User: The target is preprotein translocase subunit SecA from Bacillales, possibly one domain of it, and the binder is a nanobody.
Target sequence: MFAVHFYENKSIVLTQALRNIPSVDEDLKIKGRKGKVTRVEQIEENIFHVHVEFEKIVEKNLASAKDLSKKRRR
Starting nanobody, numbered sequentially along the chain: QVQLQESGGGLVQAGGSLRLSCAVSGIPSSKLVFYWYRQAPGKQRELVAIIDHIGDTVYADSAKGRFTISRDNTKNTVYLQMDNLKPEDTAVYYCNALYGGRHYWGQGTQVTVSS

Computed backbone of the complex, before any changes:
Amino acid sequence: MFAVHFYENKSIVLTQALRNIPSVDEDLKIKGRKGKVTRVEQIEENIFHVHVEFEKIVEKNLASAKDLSKKRRR
Amino acid sequence: QVQLQESGGGLVQAGGSLRLSCAVSGIPSSKLVFYWYRQAPGKQRELVAIIDHIGDTVYADSAKGRFTISRDNTKNTVYLQMDNLKPEDTAVYYCNALYGGRHYWGQGTQVTVSS
Repeated sequence: MFAVHFYENKSIVLTQALRNIPSVDEDLKIKGRKGKVTRVEQIEENIFHVHVEFEKIVEKNLASAKDLSKKRRR
Repeated sequence: QVQLQESGGGLVQAGGSLRLSCAVSGIPSSKLVFYWYRQAPGKQRELVAIIDHIGDTVYADSAKGRFTISRDNTKNTVYLQMDNLKPEDTAVYYCNALYGGRHYWGQGTQVTVSS
């Protein structure tokens, strides 16, 4: 059994006891958020850091809202 | 910078209870992940319990049901409540904190459980 810290950037988002450590490129879901493992580090014999890249907000909606605002001014 | 000081160790009879404390200085404890480790003479250091900064906890099998890790960020202190102690729990107990990708260690506190 291993203790695993799941990281988003430099912040822990979950700490959990696991028998199997996630692999790089594995898809997972943490507290309702989908993500992909980008890096796995063993810190001690029984402690791992698992880095996860979570799904990002698409910037397209912000640009569309800005375009609508410009048209409204006319 | 980050400094840890354990206290609360001592001699206790089997079946008894003991509460270890780890006082933190140099940074608010709310930013830290805390670990308790122990090492008996001639044995490898082993993990006992973890509490992260968002409140998740993990226990080694040897500690489950008997030990409880907790934190009080208003006092910058982490605790290990140890109940139903056994002679096998005799060890030096170490507090450890993770901050900024580095682990900081306390000097340890001796726990001795007599039969």
The structures and the effects discussed here all come from computation on modelled interfaces, not from experiment.
The first candidate carries three substitutions: tyrosine 35 to histidine in CDR1, isoleucine 54 to valine in CDR2 and leucine 98 to tyrosine in CDR3. The starting design has no reliable modelled pose, so the old contacts are unknown. What do these changes do to the predicted strength of the complex?

Advisor: They weaken it, by prediction, and the starting design remains the baseline. The candidate has no trustworthy pose either, so no contact explains the loss, and the three substitutions share it.

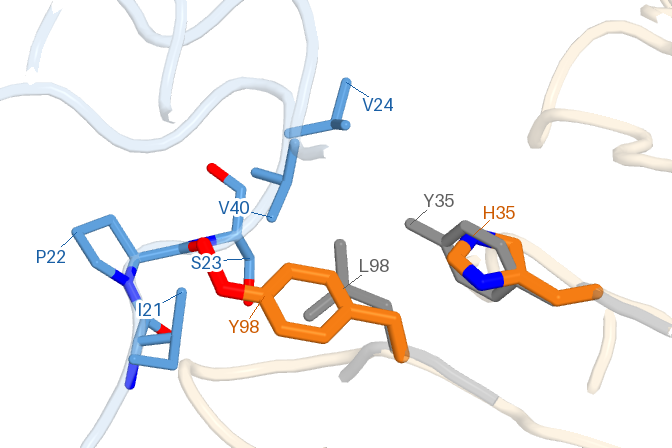
Leucine 98 to tyrosine and tyrosine 35 to histidine, with the old binder laid onto the new pose: old side chains gray, new ones orange, and target residues Ile21, Pro22, Ser23, Val24 and Val40 blue. In every panel, a dashed line is a polar contact in that particular model; the discussion ignores those that don't recur across predictions.

User: Next is a single substitution in CDR3, glycine 100 to leucine. Gly100's contacts are equally uncertain. For this variant, which way does predicted binding to the target move?

Advisor: No directional change is predicted, and the baseline stays as it was. Leucine adds a sizeable nonpolar side chain where glycine has none, but without a dependable pose there is no telling what it meets.

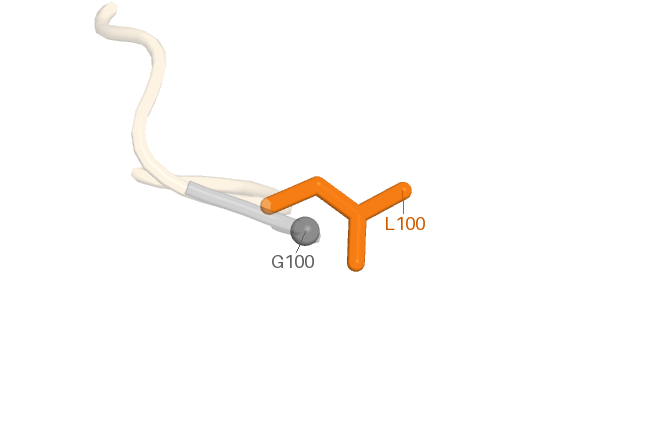
Glycine 100 to leucine, with no target residue close enough to be drawn.

User: Now glycine 100 to leucine returns, joined by isoleucine 54 to leucine in CDR2 and tyrosine 99 to arginine in CDR3. The old contacts still can't be read. Does this trio render the binder less effective at binding the target, according to the predictions?

Advisor: No, it is predicted to be more effective, by a plain margin, and all three substitutions carry forward into the new baseline. The model now settles into a confident pose. In it, Leu54 packs against the target's Val13, while Arg99 and Leu100 hold no lasting contact. Leu54 may help by setting one nonpolar side chain against another. Since leucine 100 alone changed nothing, the gain probably needs one or both of the other two, but their shares can't be separated.

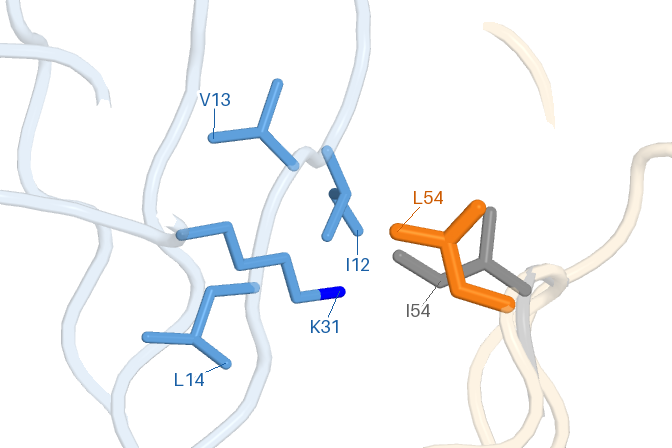
Isoleucine 54 to leucine, near target residues Ile12, Val13, Leu14 and Lys31.

User: With a pose to read, the next candidate combines isoleucine 50 to proline and valine 58 to isoleucine, both in CDR2, with leucine 98 to tyrosine in CDR3. In the baseline, Ile50 lightly grazes the target's Ala3, His5 and Thr15. Val58 packs against Ala3, Thr15, Gln16 and Ala17, and Leu98 makes slight contact with Tyr7 and Ile12. What happens to the modelled strength of the complex?

Advisor: The substitutions weaken it greatly, by prediction, so the baseline stands. The confident pose is gone, which leaves no new contacts to compare. Val58 has the most to lose of the three, but this candidate can't show which change does the damage.

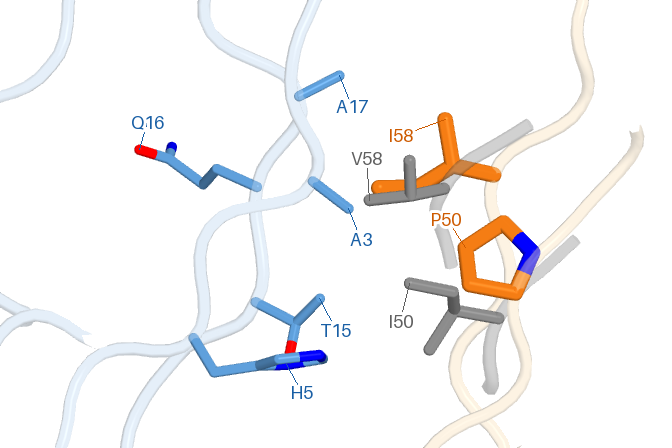
Valine 58 to isoleucine and isoleucine 50 to proline, near target residues Ala3, His5, Thr15, Gln16 and Ala17.

User: Then take valine 58 to isoleucine alone, against that same baseline, where Val58 packs on the target's Ala3, Thr15, Gln16 and Ala17. In which direction does predicted binding go?

Advisor: Downward: binding is predicted to deteriorate, plainly though not as severely as with the trio. The baseline is kept. Ile58 has no dependable placement. Isoleucine is just slightly larger than valine, so the likely problem is crowding where Val58 already packs closely. The trio's larger drop suggests that proline 50, tyrosine 98 or both add to the harm.

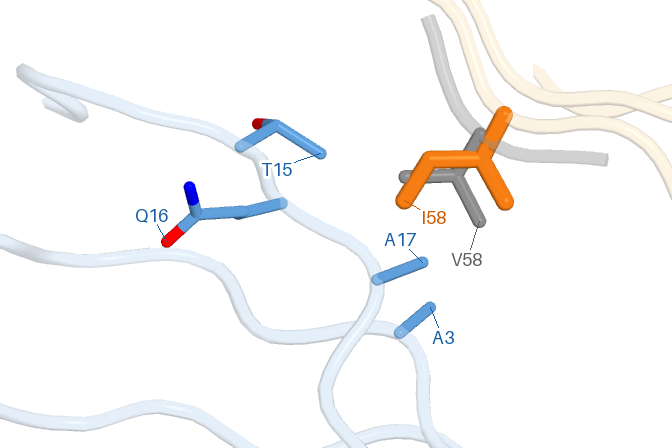
Valine 58 to isoleucine, near target residues Ala3, Thr15, Gln16 and Ala17.

User: The following candidate has tyrosine 35 to histidine in CDR1, with isoleucine 50 to tyrosine and aspartate 56 to phenylalanine in CDR2. Tyr35 hydrogen-bonds to the target's His5 and packs on His5 and Ile47. Ile50 has only its faint contacts with Ala3, His5 and Thr15. Asp56 packs on Thr15, hydrogen-bonds to its backbone and forms a salt bridge with Lys31. Is this binder predicted to be less effective?

Advisor: Yes, much less effective by prediction, and the baseline is unchanged. No reliable pose survives. One likely contributor is Phe56: it has no charge to pair with the target's Lys31 and no polar side-chain group to hydrogen-bond to Thr15. The other two substitutions may matter as well.

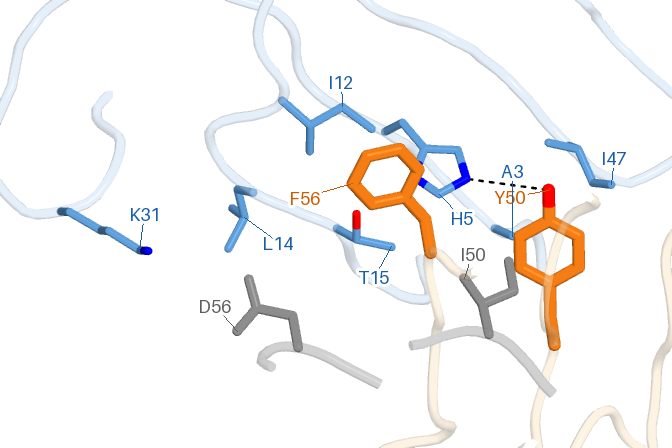
Isoleucine 50 to tyrosine and aspartate 56 to phenylalanine, near target residues Ala3, His5, Thr15 and Lys31.

User: What about valine 33 to isoleucine in CDR1, with isoleucine 50 to serine and aspartate 52 to asparagine in CDR2? Val33 lightly touches the target's His5 and Ile12, and Ile50 grazes Ala3, His5 and Thr15. Asp52 packs on Thr15 and hydrogen-bonds to it, including to its backbone. What is the expected effect on the strength of the complex?

Advisor: It is expected to weaken considerably, and the baseline holds. The candidate's contacts can't be read with any confidence. Ser50 is smaller and more polar than isoleucine, which may cost some nonpolar contact. Asn52 loses aspartate's charge but can still hydrogen-bond, so it isn't an obvious culprit.

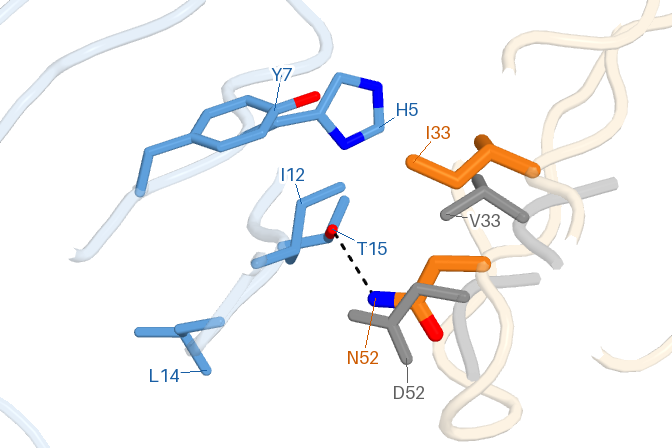
Aspartate 52 to asparagine and valine 33 to isoleucine, near target residues His5, Ile12, Leu14 and Thr15.

User: Another three-part candidate has tyrosine 35 to arginine in CDR1, and isoleucine 50 to valine and aspartate 52 to threonine in CDR2. Tyr35 hydrogen-bonds to the target's His5 and packs on His5 and Ile47, Ile50 barely reaches Ala3, His5 and Thr15, and Asp52 holds Thr15 through hydrogen bonds and packing. Which way does the model move binding?

Advisor: Sharply downward, by prediction, with no change of baseline. Again the pose is too uncertain to give new contacts. Arg35 puts a positive charge where an aromatic ring had packed against the target's Ile47, a plausible source of trouble, though the other two changes are not cleared.

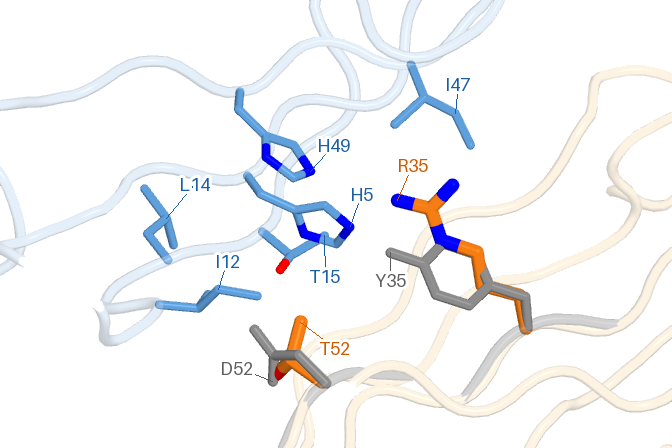
Aspartate 52 to threonine and tyrosine 35 to arginine, with the variant laid onto the earlier pose, near target residues His5, Thr15 and Ile47.

User: Consider aspartate 52 to tyrosine and leucine 54 to valine in CDR2, plus leucine 98 to phenylalanine in CDR3. Asp52 packs on and hydrogen-bonds to the target's Thr15, Leu54 packs on Val13, and Leu98 only brushes Tyr7 and Ile12. Do the predictions make this binder less effective?

Advisor: Yes, far less effective by prediction, and the baseline remains. There is no settled pose. Tyr52 is much bulkier than aspartate and may not fit so close to the target's Thr15, but with three substitutions together that stays a guess.

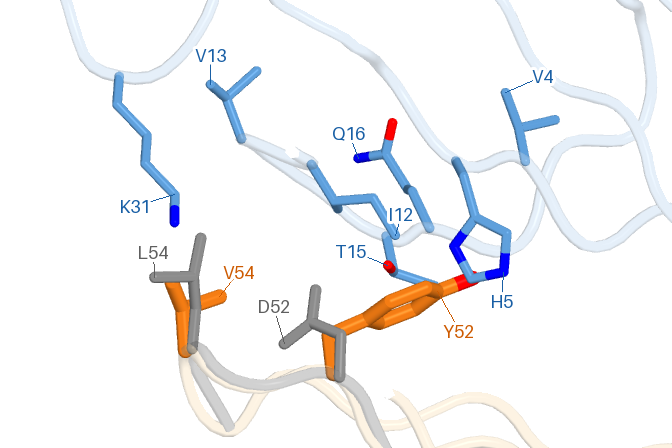
Aspartate 52 to tyrosine and leucine 54 to valine, with the variant laid onto the earlier pose, near target residues Ile12, Val13 and Thr15.

User: Next come tyrosine 35 to histidine in CDR1, isoleucine 50 to tryptophan in CDR2 and leucine 98 to asparagine in CDR3. The baseline contacts are Tyr35 with the target's His5 and Ile47, Ile50 faintly with Ala3, His5 and Thr15, and Leu98 faintly with Tyr7 and Ile12. How does the predicted strength of the complex respond?

Advisor: It falls by a large amount, so the baseline is retained. The model offers no pose worth reading. Histidine is smaller than tyrosine and lacks its hydroxyl, so it may not replace Tyr35's combination of packing and hydrogen bonding. With three changes made together, the loss can't be apportioned.

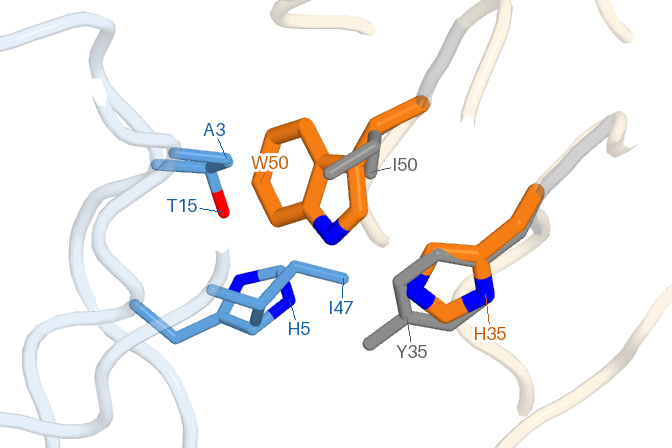
Isoleucine 50 to tryptophan and tyrosine 35 to histidine, with the variant laid onto the earlier pose, near target residues Ala3, His5, Thr15 and Ile47.

User: Here the substitutions are valine 33 to alanine in CDR1, with aspartate 52 to alanine and leucine 54 to isoleucine in CDR2. Val33 lightly touches the target's His5 and Ile12, Asp52 packs on and hydrogen-bonds to Thr15, and Leu54 packs on Val13. In which direction is binding predicted to change?

Advisor: Downward, and by a wide margin, so the baseline does not move. The new contacts can't be trusted. Alanine's side chain cannot hydrogen-bond, so Ala52 probably gives up aspartate's hold on the target's Thr15. The other two changes could add to the loss.

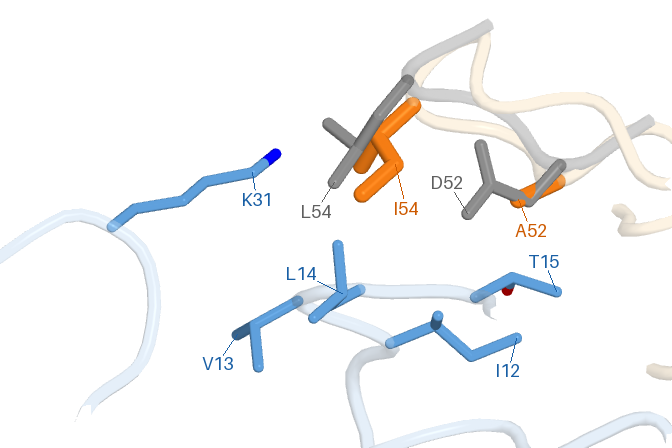
Leucine 54 to isoleucine and aspartate 52 to alanine, near target residues Ile12, Val13, Leu14 and Thr15.

User: Larger side chains now: valine 33 to methionine in CDR1, and leucine 54 to tryptophan and valine 58 to tyrosine in CDR2. Val33 has its light contacts with the target's His5 and Ile12, Leu54 packs on Val13, and Val58 packs on Ala3, Thr15, Gln16 and Ala17. Is the binder less effective in the predictions?

Advisor: Yes, it is predicted to be far less effective, and the baseline persists. The pose is lost. Tyr58 is much larger than the isoleucine that was already predicted to hurt at this position on its own, so crowding there is a reasonable suspicion, though not an isolated one.

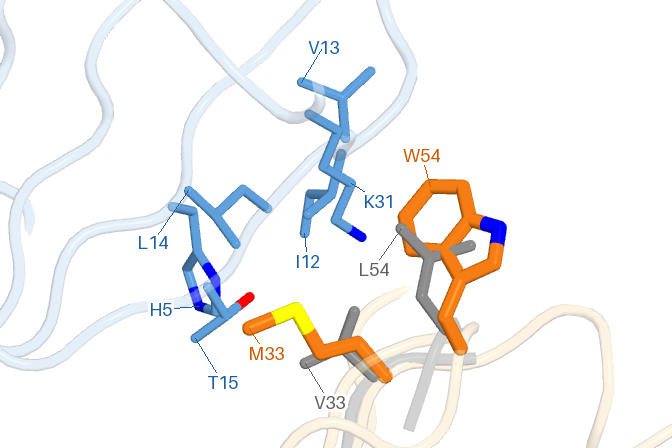
Leucine 54 to tryptophan and valine 33 to methionine, with the variant laid onto the earlier pose, near target residues His5, Ile12 and Val13.

User: The next candidate stays within CDR2: aspartate 52 to asparagine, histidine 53 to proline and threonine 57 to isoleucine. Asp52 packs on the target's Thr15 and hydrogen-bonds to it, including to its backbone. His53 packs on Ile12, and Thr57 has no steady contact. What does the set do to the modelled strength of the complex?

Advisor: It strengthens it plainly, by prediction, and all three substitutions join the baseline. Asn52 still packs on and hydrogen-bonds to the target's Thr15, though the bond to the backbone no longer appears. Pro53 gives up the contact with Ile12, and Ile57 gains none. These contacts do not explain the improvement, and no single substitution can claim it.

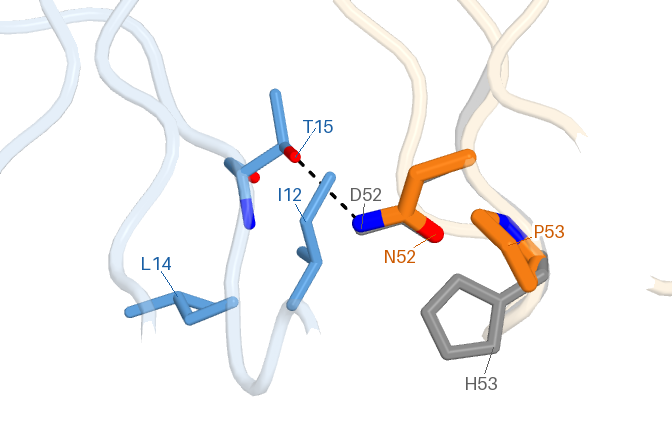
Aspartate 52 to asparagine and histidine 53 to proline, near target residues Ile12, Leu14 and Thr15.

User: From that baseline, try tyrosine 35 to asparagine in CDR1, with leucine 54 to methionine and aspartate 56 to glutamine in CDR2. Tyr35 hydrogen-bonds to the target's His5 and packs on Ile47, and Leu54 packs on Val13. Asp56 now packs on Leu14 and Thr15 and hydrogen-bonds to the backbone of Thr15. Where does predicted binding go?

Advisor: Steeply downward, which leaves the baseline in place. No firm pose remains. Asn35 has no aromatic ring to pack against the target's Ile47, which may account for part of the drop, but all three replaced residues had contacts to lose.

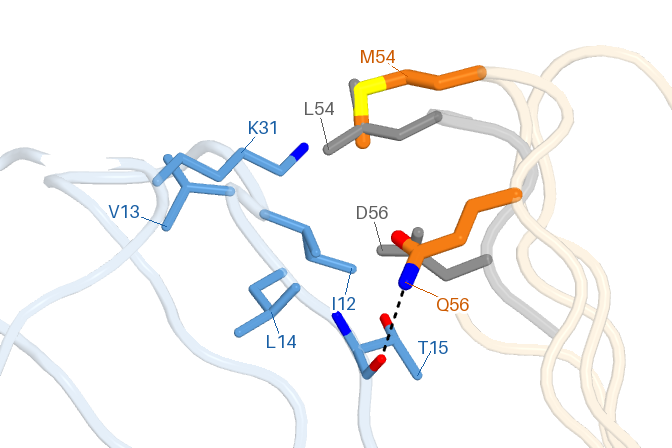
Aspartate 56 to glutamine and leucine 54 to methionine, near target residues Val13, Leu14 and Thr15.

User: Another mix: leucine 54 to aspartate and aspartate 56 to threonine in CDR2, with leucine 98 to methionine in CDR3. Leu54 packs on the target's Val13, Asp56 packs on Leu14 and Thr15 and hydrogen-bonds to the Thr15 backbone, and Leu98 now lightly touches Tyr7 and His49. Does the model rate this binder as less effective?

Advisor: Yes, as much less effective, and the baseline is untouched. Its pose is unreliable. Asp54 would place a negative charge where a nonpolar side chain had met the target's nonpolar Val13, a likely mismatch, but the loss belongs to the group.

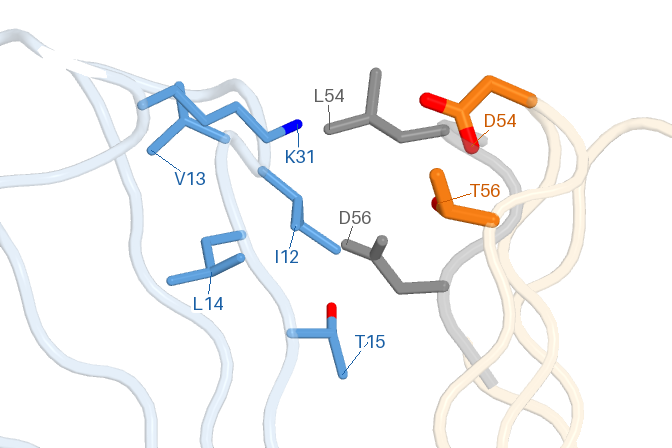
Aspartate 56 to threonine and leucine 54 to aspartate, near target residues Val13, Leu14 and Thr15.

User: This candidate returns asparagine 52 to aspartate, and adds aspartate 56 to valine, also in CDR2, and leucine 98 to valine in CDR3. Asn52 packs on and hydrogen-bonds to the target's Thr15, Asp56 packs on Leu14 and Thr15 and hydrogen-bonds to the Thr15 backbone, and Leu98 lightly meets Tyr7 and His49. What is the predicted effect on the strength of the complex?

Advisor: A large weakening, so the baseline carries on. The contacts can't be resolved. Val56 has no polar side-chain group with which to hydrogen-bond to the target's Thr15 backbone, so it may be a main contributor. Nothing here tests the return to Asp52 by itself.

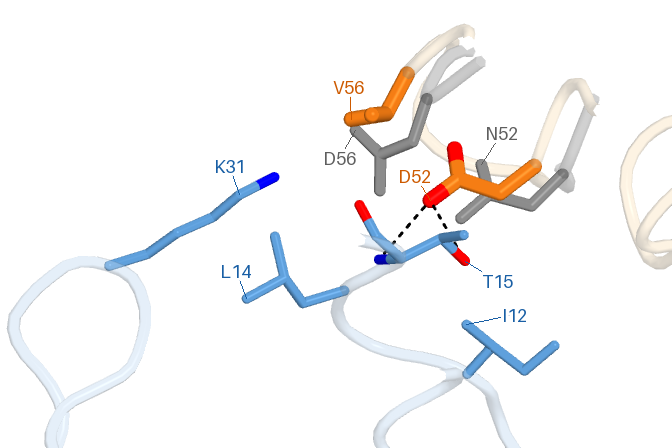
Asparagine 52 to aspartate and aspartate 56 to valine, near target residues Ile12, Leu14, Thr15 and Lys31.

User: One substitution now, in CDR3: leucine 98 to arginine. Leu98 has only light contact with the target's Tyr7 and His49. What is the direction of any predicted change in binding?

Advisor: Upward: binding is predicted to improve by a large margin, and Arg98 enters the baseline. It forms a salt bridge with the target's Glu44. The likely reason is charge: a positive side chain now meets a negative one where leucine had little to hold. As the only change, it takes the credit for this predicted gain.

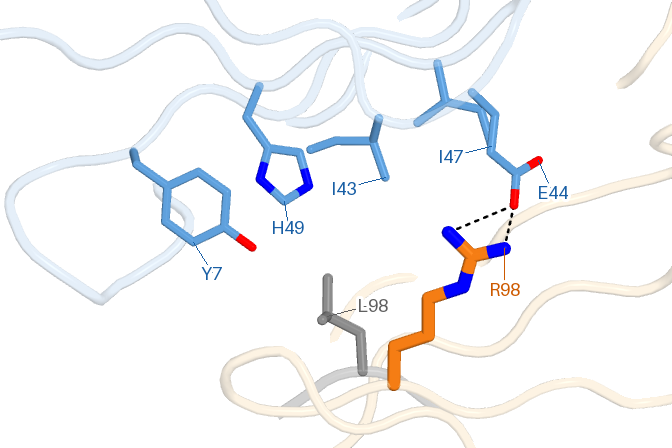
Leucine 98 to arginine, near target residues Tyr7, Ile43, Glu44, Ile47 and His49.

User: With Arg98 in place, consider leucine 54 to tyrosine and aspartate 56 to asparagine in CDR2, and leucine 100 to asparagine in CDR3. Leu54 packs on the target's Val13, Asp56 packs on Leu14 and Thr15 and hydrogen-bonds to the Thr15 backbone, and Leu100 now packs on Lys10. Is this binder predicted to be less effective?

Advisor: Yes, far less effective by prediction, and the baseline stays. This time the contacts can be read. Tyr54 trades Val13 for Ile12, packing on it and hydrogen-bonding to its backbone. Asn56 keeps Asp56's contacts, while Asn100 has no steady ones. Elsewhere, Val58 gains packing on the target's Ala3 and Asn52 loses its packing on Ile12. Losing the nonpolar contacts of Leu54 and Leu100 may contribute, but these modest shifts don't fully explain so large a drop.

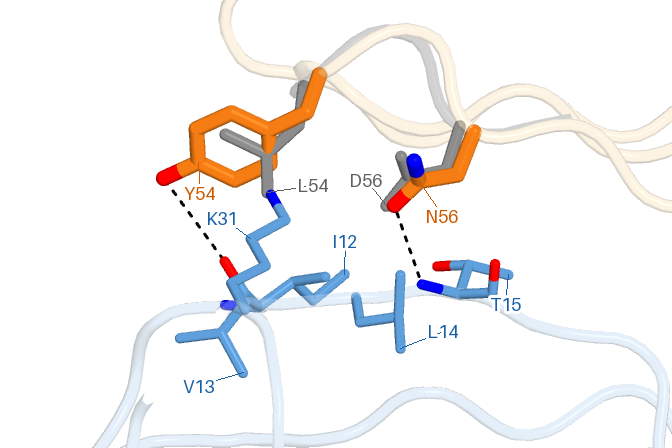
Aspartate 56 to asparagine and leucine 54 to tyrosine, near target residues Ile12, Val13, Leu14 and Thr15.

User: And asparagine 52 to threonine with aspartate 56 to tryptophan in CDR2, plus leucine 100 to glutamine in CDR3? Asn52 packs on the target's Ile12 and Thr15 and hydrogen-bonds to Thr15. Asp56 packs on Leu14 and Thr15 and hydrogen-bonds to the Thr15 backbone, and Leu100 packs on Lys10. What happens to the predicted strength of the complex?

Advisor: It drops heavily, and the baseline is kept. The confident pose disappears. Trp56 is far bulkier than aspartate and carries no charge, so it probably suits the spot beside the target's Thr15 poorly. The changes at 52 and 100 may also contribute.

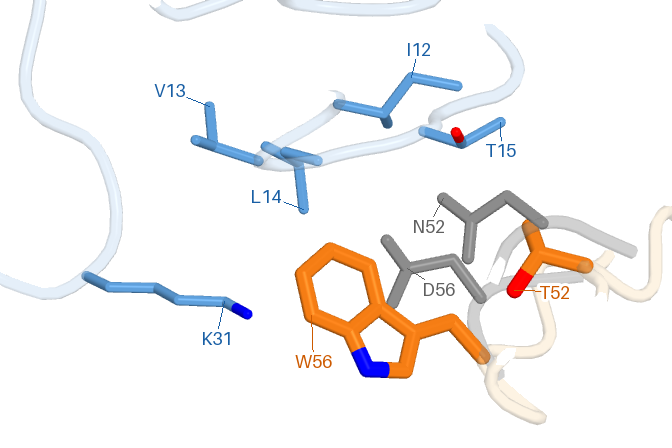
Aspartate 56 to tryptophan and asparagine 52 to threonine, near target residues Ile12, Leu14, Thr15 and Lys31.

User: Which design comes out best overall, and what does this target want from a binder?

Advisor: The best by prediction is the candidate that brought in Arg98. Relative to the start it also carries Asn52, Pro53, Leu54, Ile57, Arg99 and Leu100, and its predicted binding is far stronger.
Final nanobody sequence: QVQLQESGGGLVQAGGSLRLSCAVSGIPSSKLVFYWYRQAPGKQRELVAIINPLGDIVYADSAKGRFTISRDNTKNTVYLQMDNLKPEDTAVYYCNARRLGRHYWGQGTQVTVSS

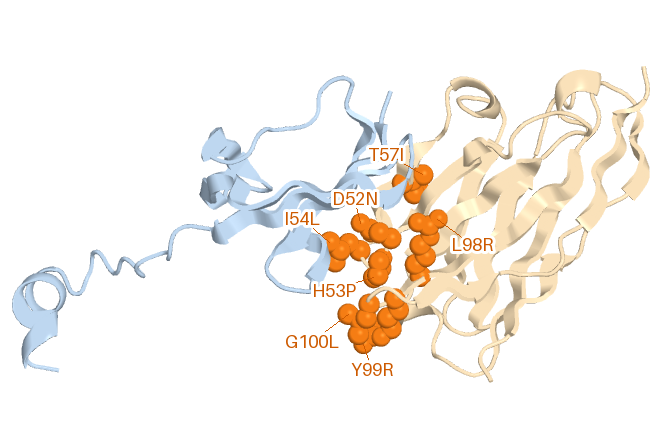
The whole final complex, with the target pale blue, the binder pale orange and the side chains that differ from the start shown as orange spheres.

The clearest lessons come from the two positions where a single change moved the prediction. At 98, the predictions favor a positive side chain that can pair with the target's Glu44. Leucine touched little there, and tyrosine, phenylalanine, asparagine, methionine and valine appeared only in losing groups. At 58, they favor valine, packed on the target's Thr15, Gln16 and Ala17. Even isoleucine cost predicted binding, so extra bulk is best avoided.

The other lessons are less certain, because the substitutions came in groups. The target's Thr15 seems to want small, polar partners: Asn52, which packs and hydrogen-bonds, and Asp56, which hydrogen-bonds to its backbone. Aspartate also served at 52 in an earlier baseline. Every replacement of Asp56 fell in a losing group, although asparagine kept its contacts, so contacts alone don't settle what that position needs.

Position 54 appears to suit leucine, a nonpolar side chain against the target's Val13. Valine, isoleucine, methionine, tryptophan, tyrosine and aspartate all sat in losing groups. Tyr35 combines a hydrogen bond to the target's His5 with packing on Ile47, and histidine, arginine and asparagine never appeared in a winning group. Tyr37, in the framework, hydrogen-bonds to Glu44 and was never varied, so keeping it is the cautious choice.

Leu100 packs on the target's Lys10. It made no predicted difference when first introduced alone, but the polar replacements asparagine and glutamine came only with losses. Val33 and Ile50 make faint contacts at most, yet every group that changed either one lost, so there is little support for altering them. Pro53, Ile57 and Arg99 arrived with gains but show no steady contact, and their value remains unexplained.